Side-chain swaps in a nanobody against a sulfocyanin-like protein

The target was a sulfocyanin-like C-terminal domain-containing protein from Gemmatimonadota, possibly just one domain of it. Its site consisted mostly of loops, with a short helical stretch.

Target sequence: MTRRFCVLVGMAMVSVRAGMAQNPPAPPPPPPQAPPAAAPARPAPTTQSPQIDCNWLSVDSATKTATFQLTAGLTALNSALNFNGFKDGGLTVTVPVNWNVVIQFTNHDGMLPHSAEVIDTVKPMPAGPLDPAFPRAMTVRLTQGLGSGEKDTIRFTASKAGSYLIFCGVPGHGLAGMWLHLRVSATDKQPTLTATSSAGR

Starting nanobody: QVQLVESGGGLVQPGGRLRLSCAASGFLSGILFAQWYRQSPGTERELVAAILIKNDKTDYGDSVKGRFTISRDNAKTTVYLEMNSLKPEDTATYYCSAITRRGQYWGRGTQVTVSS

In silico complex, binder last:
Amino acid sequence: MTRRFCVLVGMAMVSVRAGMAQNPPAPPPPPPQAPPAAAPARPAPTTQSPQIDCNWLSVDSATKTATFQLTAGLTALNSALNFNGFKDGGLTVTVPVNWNVVIQFTNHDGMLPHSAEVIDTVKPMPAGPLDPAFPRAMTVRLTQGLGSGEKDTIRFTASKAGSYLIFCGVPGHGLAGMWLHLRVSATDKQPTLTATSSAGR
Amino acid sequence: QVQLVESGGGLVQPGGRLRLSCAASGFLSGILFAQWYRQSPGTERELVAAILIKNDKTDYGDSVKGRFTISRDNAKTTVYLEMNSLKPEDTATYYCSAITRRGQYWGRGTQVTVSS
Repeated sequence: MTRRFCVLVGMAMVSVRAGMAQNPPAPPPPPPQAPPAAAPARPAPTTQSPQIDCNWLSVDSATKTATFQLTAGLTALNSALNFNGFKDGGLTVTVPVNWNVVIQFTNHDGMLPHSAEVIDTVKPMPAGPLDPAFPRAMTVRLTQGLGSGEKDTIRFTASKAGSYLIFCGVPGHGLAGMWLHLRVSATDKQPTLTATSSAGR
Repeated sequence: QVQLVESGGGLVQPGGRLRLSCAASGFLSGILFAQWYRQSPGTERELVAAILIKNDKTDYGDSVKGRFTISRDNAKTTVYLEMNSLKPEDTATYYCSAITRRGQYWGRGTQVTVSS
């Protein structure tokens, strides 16, 4: 089933499972393995919408904090000019107004630099970065971008309800479709992550 | 690799027109978008215009919107910058740039001087 919608409620405690074995039984030996079979790996997934990973968004209701994992060039889509495998606003992050927003940026593109900022919704898409819509709502090296494997964290308070973009500030990338929607909602009580069927044009 | 050669710069009076050309050679099918930059002595390089190769979407720096137009030819080997209503503030070295999956490539630049 293709996931198009994630609603996260409560504390996002990722597997603090005590997997610590206090009394380990003897592990079984691994079976001997043949070399990986060549055929067939899997059917070609040709018509499916991009998949949301609900672990990209975590929520701490006690602090009213939404944390979003933003990955530049996660897939090959759009010559890797994508966030999380989406282009042209195909993914929407929704946060309630006055929540704290944490965006954990990673550049997964092996070749091109990327950055991120939150800007007011604008059309047509600009060729270069704009001033962020919220104080400090951008990565370091906004114009030059971060190199392969580099990370940065954006932190801001979503103090004004409205429609925004999460936008790559490296010149040309946003014009090419490297942006997502961010909605700051006066009415929603919970952060959400949604994919739209009109995205990716 | 991609090589870029700019031409068309020169001396022009305020209010005048120029057309810059950027001839591209090498691995042309890898170009995702092209840009014009400019730089005056003692300043940082400034984005002037950009064009997306796949669909010809464009955008411009605020200081040149409405006066400059980026375009390319039918053969997709040359990128142009039409400059109208030139001002002394437009005096700079103009650089063409092409962006591929492997990085950004630059020409050597062409001088534009706007003076009475």

All structures and binding effects here were computed, and however plausible, none was measured. Numbering runs sequentially along each chain, without an antibody scheme.

The nanobody's CDR1 faced target Ser79 and Pro171 to His173, CDR2 met Pro126, Ala127 and Ala176, and CDR3 reached Ser79, Asp109 and Met111. Each design was compared with the parent sequence, meaning the best one so far.

1. Swapping Arg101 to Gln in CDR3 put the design far behind in the prediction, with no reliable pose. The arginine had formed a salt bridge with target Asp109, hydrogen-bonded to the Ser79 backbone and rested against Ser79 and Met111. Shorter, neutral glutamine cannot form a salt bridge, which probably explained the loss.

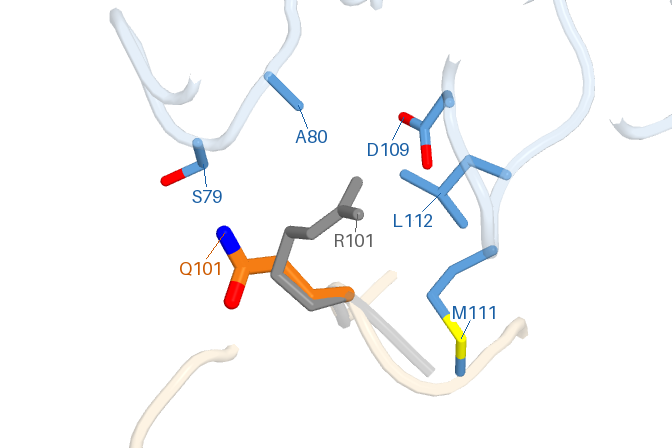
Arg101 to Gln, overlaid on the parent pose near target Ser79, Asp109 and Met111, with the old side chain gray, the new one orange and target residues blue. In every panel, a dashed line is a polar contact in that particular model; the text goes by what most predictions agree on, which may be fewer bonds.

2. Phe33 to Pro, in CDR1, came out far behind in the prediction. The phenyl ring had lain against target Pro171, Gly172 and His173, whereas the variant found no dependable placement. Proline offers much less surface and restricts the backbone, and either could have hurt.

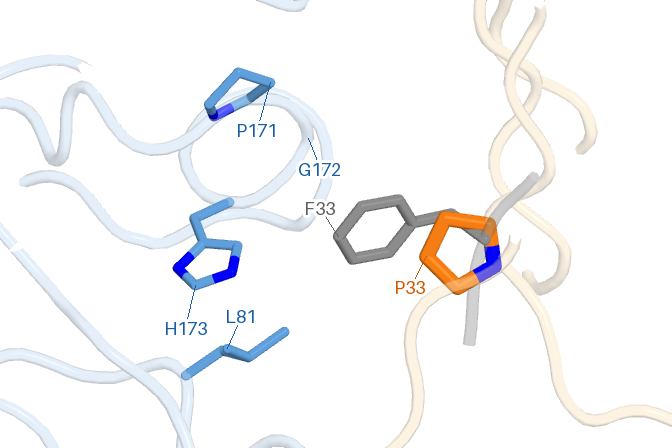
Phe33 to Pro, overlaid on the parent pose beside target Pro171, Gly172 and His173.

3. With Thr58 to Val in CDR2 and Arg101 to Tyr, the prediction fell far behind and the pose became uncertain. Thr58 had only grazed target Leu175, so losing the arginine's charge pairing with Asp109 seemed the likelier cause, although this design could not separate the swaps.

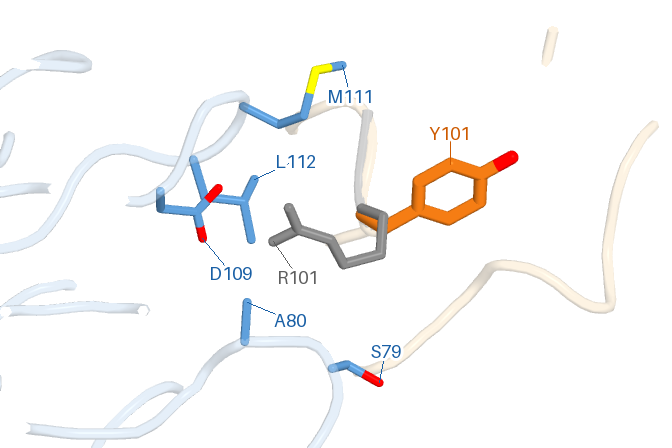
Arg101 to Tyr, overlaid on the parent pose near target Ser79, Asp109 and Met111.

4. Two CDR3 swaps, Thr100 to Pro and Arg101 to Lys, finished far behind in the prediction, without a trustworthy pose. Thr100 had merely brushed target Leu112. Lysine kept the positive charge but lacked the broad guanidinium group that can engage Asp109 and the Ser79 backbone together. Proline might also have distorted the loop.

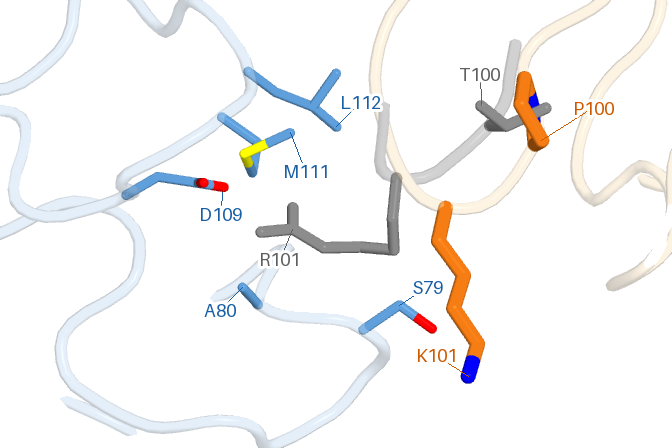
Thr100 to Pro and Arg101 to Lys, overlaid on the parent pose near target Ser79, Asp109 and Leu112.

5. Asp59 to Asn in CDR2, paired with Arg101 to Lys, landed far behind in the prediction and could not be placed reliably. Asp59 had sat against target Pro126 and Ala127, hydrogen-bonding to the Ala127 backbone. Asparagine is similar in shape but neutral, and might accept that bond less well. Lysine's own share remained unresolved.

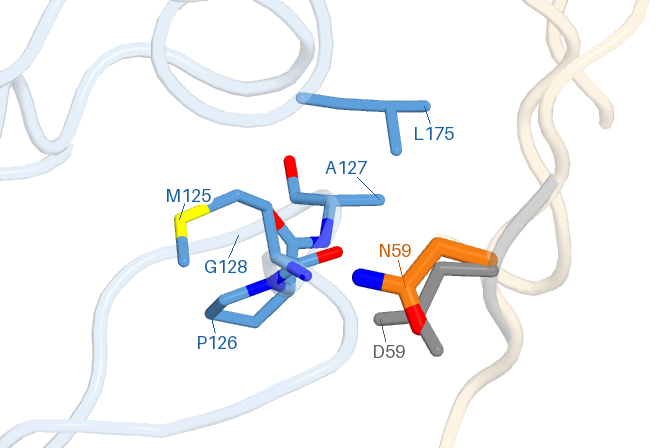
Asp59 to Asn, overlaid on the parent pose beside target Pro126, Ala127 and Leu175.

6. Combining Leu32 to Arg in CDR1 with Arg101 to Val left the prediction far behind, with no credible pose. Both original side chains had touched target Ser79. Valine cannot pair with Asp109, and an arginine at position 32 apparently did not compensate.

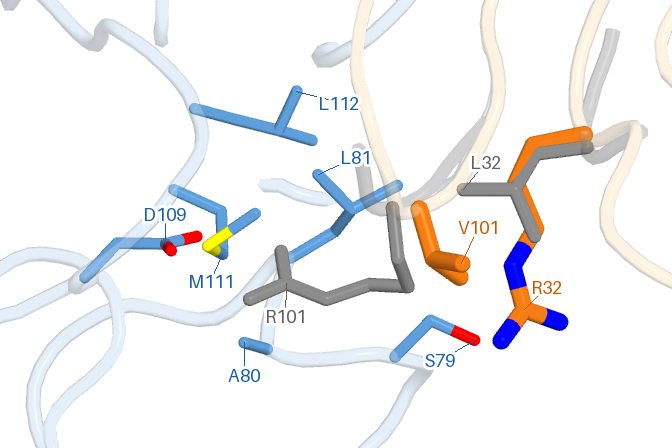
Leu32 to Arg and Arg101 to Val, overlaid on the parent pose near target Ser79 and Asp109.

7. Thr58 to Gln, together with Arg102 to Gly in CDR3, came out ahead in the prediction and became the parent sequence. Gln58 skimmed target Leu175 much as threonine had, while glycine gave up most of the arginine's contact with Met111. Elsewhere, binder Leu52 gained a hydrophobic contact with Leu175. That closer fit may have helped, but neither swap could be credited individually.

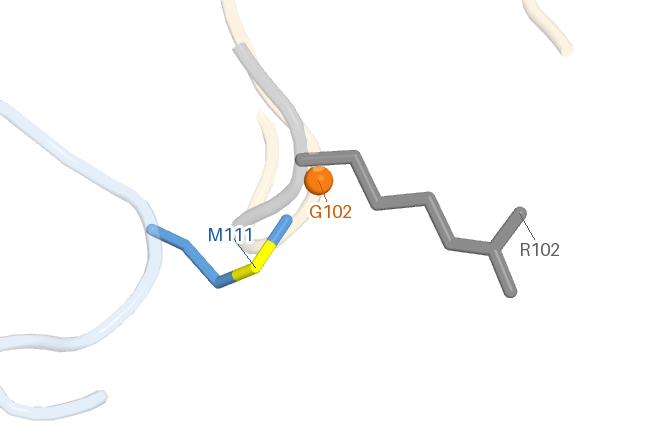
Arg102 to Gly beside target Met111.

8. Thr100 to Asp dropped far behind in the prediction. Old and new side chains alike made only glancing contact with target Leu112, so the contacts did not explain the result. The added negative charge may have disturbed CDR3 next to Arg101.

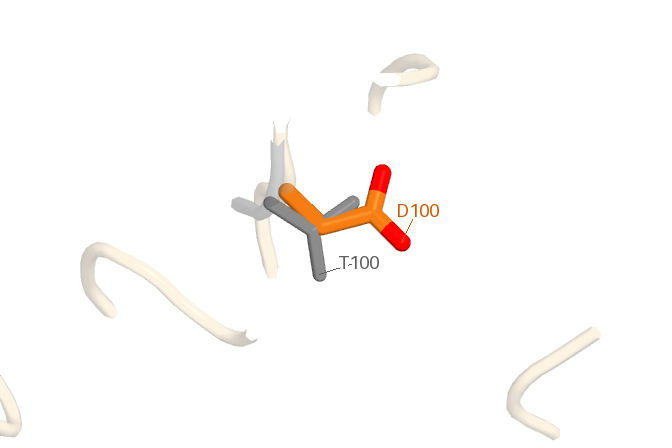
Thr100 to Asp, with no target residue close enough to be drawn.

9. Changing Phe33 to Tyr sent the prediction far behind, and the pose was no longer dependable. In this parent, the ring lay against target Gly172 and His173. Tyrosine adds only a hydroxyl, so this result and the earlier proline suggested a snug spot suited to a plain nonpolar ring.

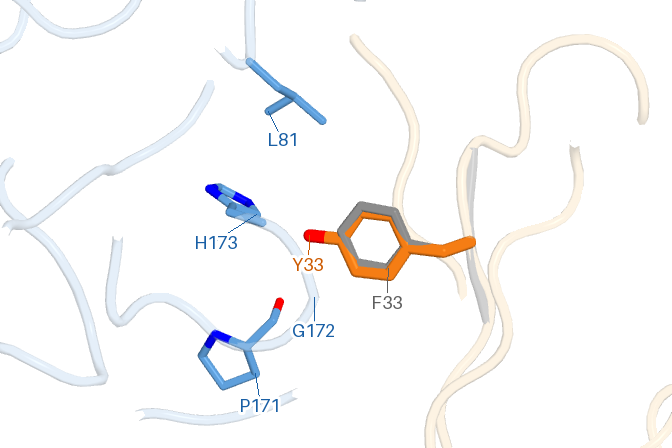
Phe33 to Tyr, overlaid on the parent pose beside target Pro171, Gly172 and His173.

10. Leu52 to Asn in CDR2, with Gly102 to Arg, ended far behind in the prediction and gave no reliable complex. Leucine had covered target Leu175 and Ala176, a nonpolar patch ill suited to an amide. Gly102 had scarcely met Met111. Because the starting design had docked with Arg102, asparagine was the stronger suspect, though it was not tested alone.

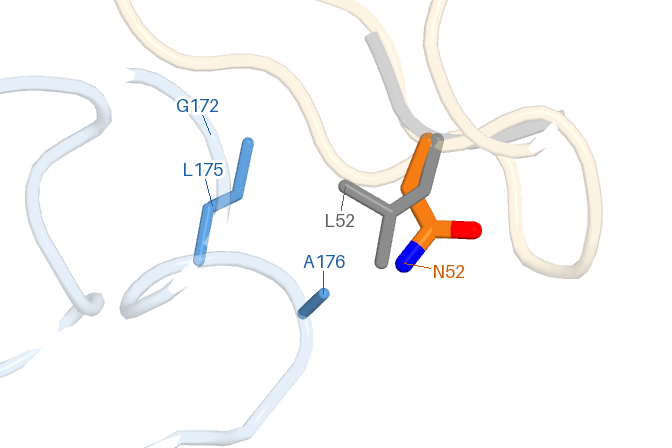
Leu52 to Asn, overlaid on the parent pose near target Gly172, Leu175 and Ala176.

11. Gln35 to Met, at the end of CDR1, moved ahead in the prediction and was carried into the parent sequence. Glutamine had hydrogen-bonded to the backbone of target Pro171, and methionine instead nestled against that residue. A flexible nonpolar side chain on the proline ring seemed to be worth more than the hydrogen bond.

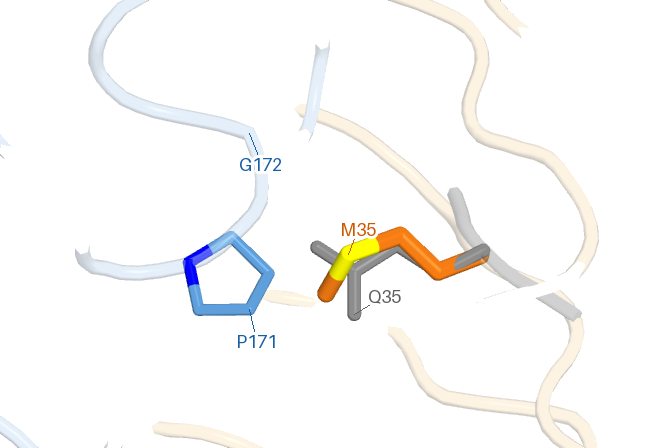
Gln35 to Met beside target Pro171 and Gly172.

12. On its own, Arg101 to Tyr came out far behind in the prediction, leaving the placement uncertain. The parent's arginine still touched target Ser79, bonded to its backbone and paired with Asp109. Tyrosine offers bulk and a hydroxyl but no positive charge, and this swap was enough to lose the pose.

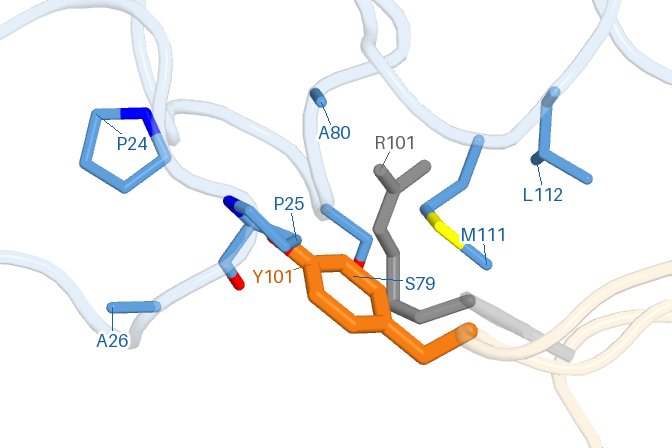
Arg101 to Tyr, overlaid on the parent pose near target Ser79, Met111 and Leu112.

13. The prediction for Thr100 to Asn with Arg101 to Tyr was also far behind, with no convincing pose. Replacing threonine, which lay at the fringe of target Leu112, with another small polar residue did not make up for the missing partner of Asp109.

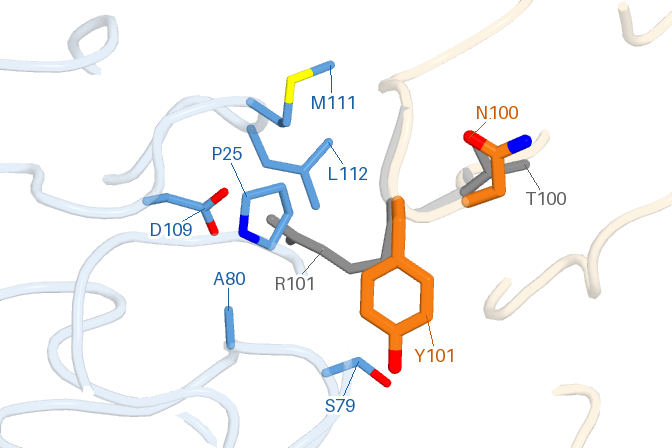
Thr100 to Asn and Arg101 to Tyr, overlaid on the parent pose near target Ser79, Asp109 and Leu112.

14. Gln58 to Leu came out about level in the prediction, and the parent sequence was kept. Leucine, like glutamine, only brushed target Leu175. The pose shifted, and binder Asp59 lost its contact with Leu175. Position 58 seemed too peripheral for extra hydrophobicity to pay off.

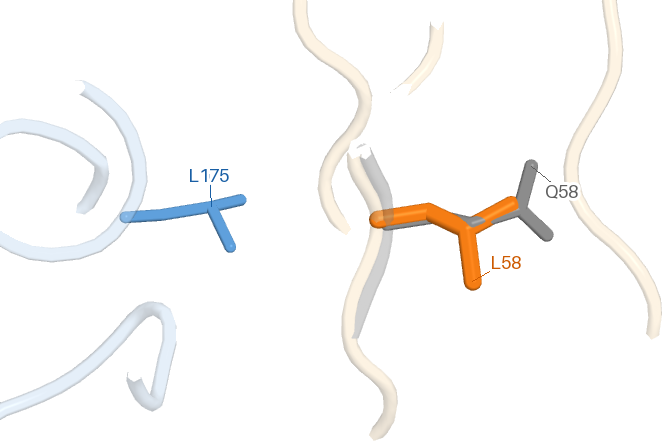
Gln58 to Leu near target Leu175, with the old binder overlaid on the new pose.

15. Ala50 to Pro and Leu52 to Ile, both in CDR2, fell far behind in the prediction. Proline pressed against target Ala127 and Leu175, which alanine had hardly reached, and isoleucine kept leucine's contacts with Leu175 and Ala176. The contacts therefore did not account for the loss. Proline may have strained the strand, or isoleucine's branching may have fitted poorly.

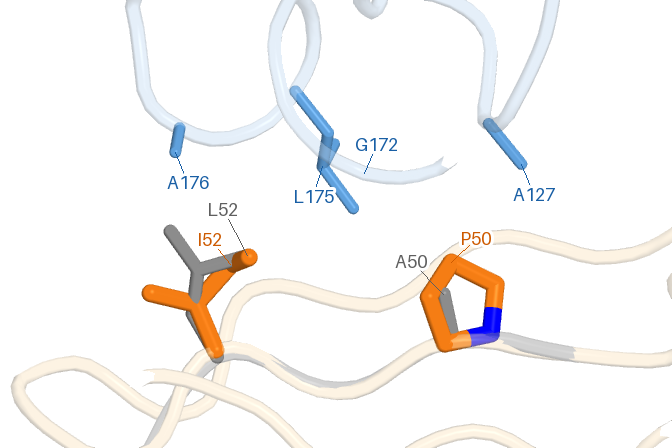
Ala50 to Pro and Leu52 to Ile near target Ala127, Leu175 and Ala176.

The best overall was design 11, carrying Gln35 to Met, Thr58 to Gln and Arg102 to Gly. It came out far ahead of the start in the prediction, with a confidently modelled interface.

Final nanobody: QVQLVESGGGLVQPGGRLRLSCAASGFLSGILFAMWYRQSPGTERELVAAILIKNDKQDYGDSVKGRFTISRDNAKTTVYLEMNSLKPEDTATYYCSAITRGGQYWGRGTQVTVSS

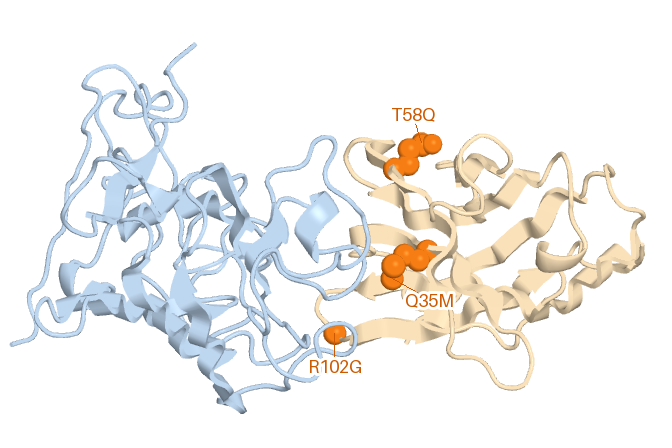
The final complex, with the target pale blue, the binder pale orange and the side chains that differ from the start as orange spheres.

Against this target, the predictions favored a charged anchor alongside close nonpolar contacts. The anchor was binder Arg101, engaging target Asp109 and the Ser79 backbone, and every design that replaced it lost its pose. Binder Phe33 suited target Gly172 and His173, Met35 suited Pro171, and Leu52 suited Leu175 and Ala176. Binder Asp59 held the Ala127 backbone, though its importance was never isolated. Binder Leu32, framework Leu47, Lys57 and Ile99 completed the interface at target Ser79, Ala127, Leu175 and Leu112, respectively.

Position 58 accepted glutamine or leucine, and position 102 needed no side chain. The predictions argued against replacing Arg101, tyrosine or proline at 33, and aspartate at 100. They also counseled caution with a polar residue at 52 and proline at 50 or 100, although those were tried only alongside other swaps.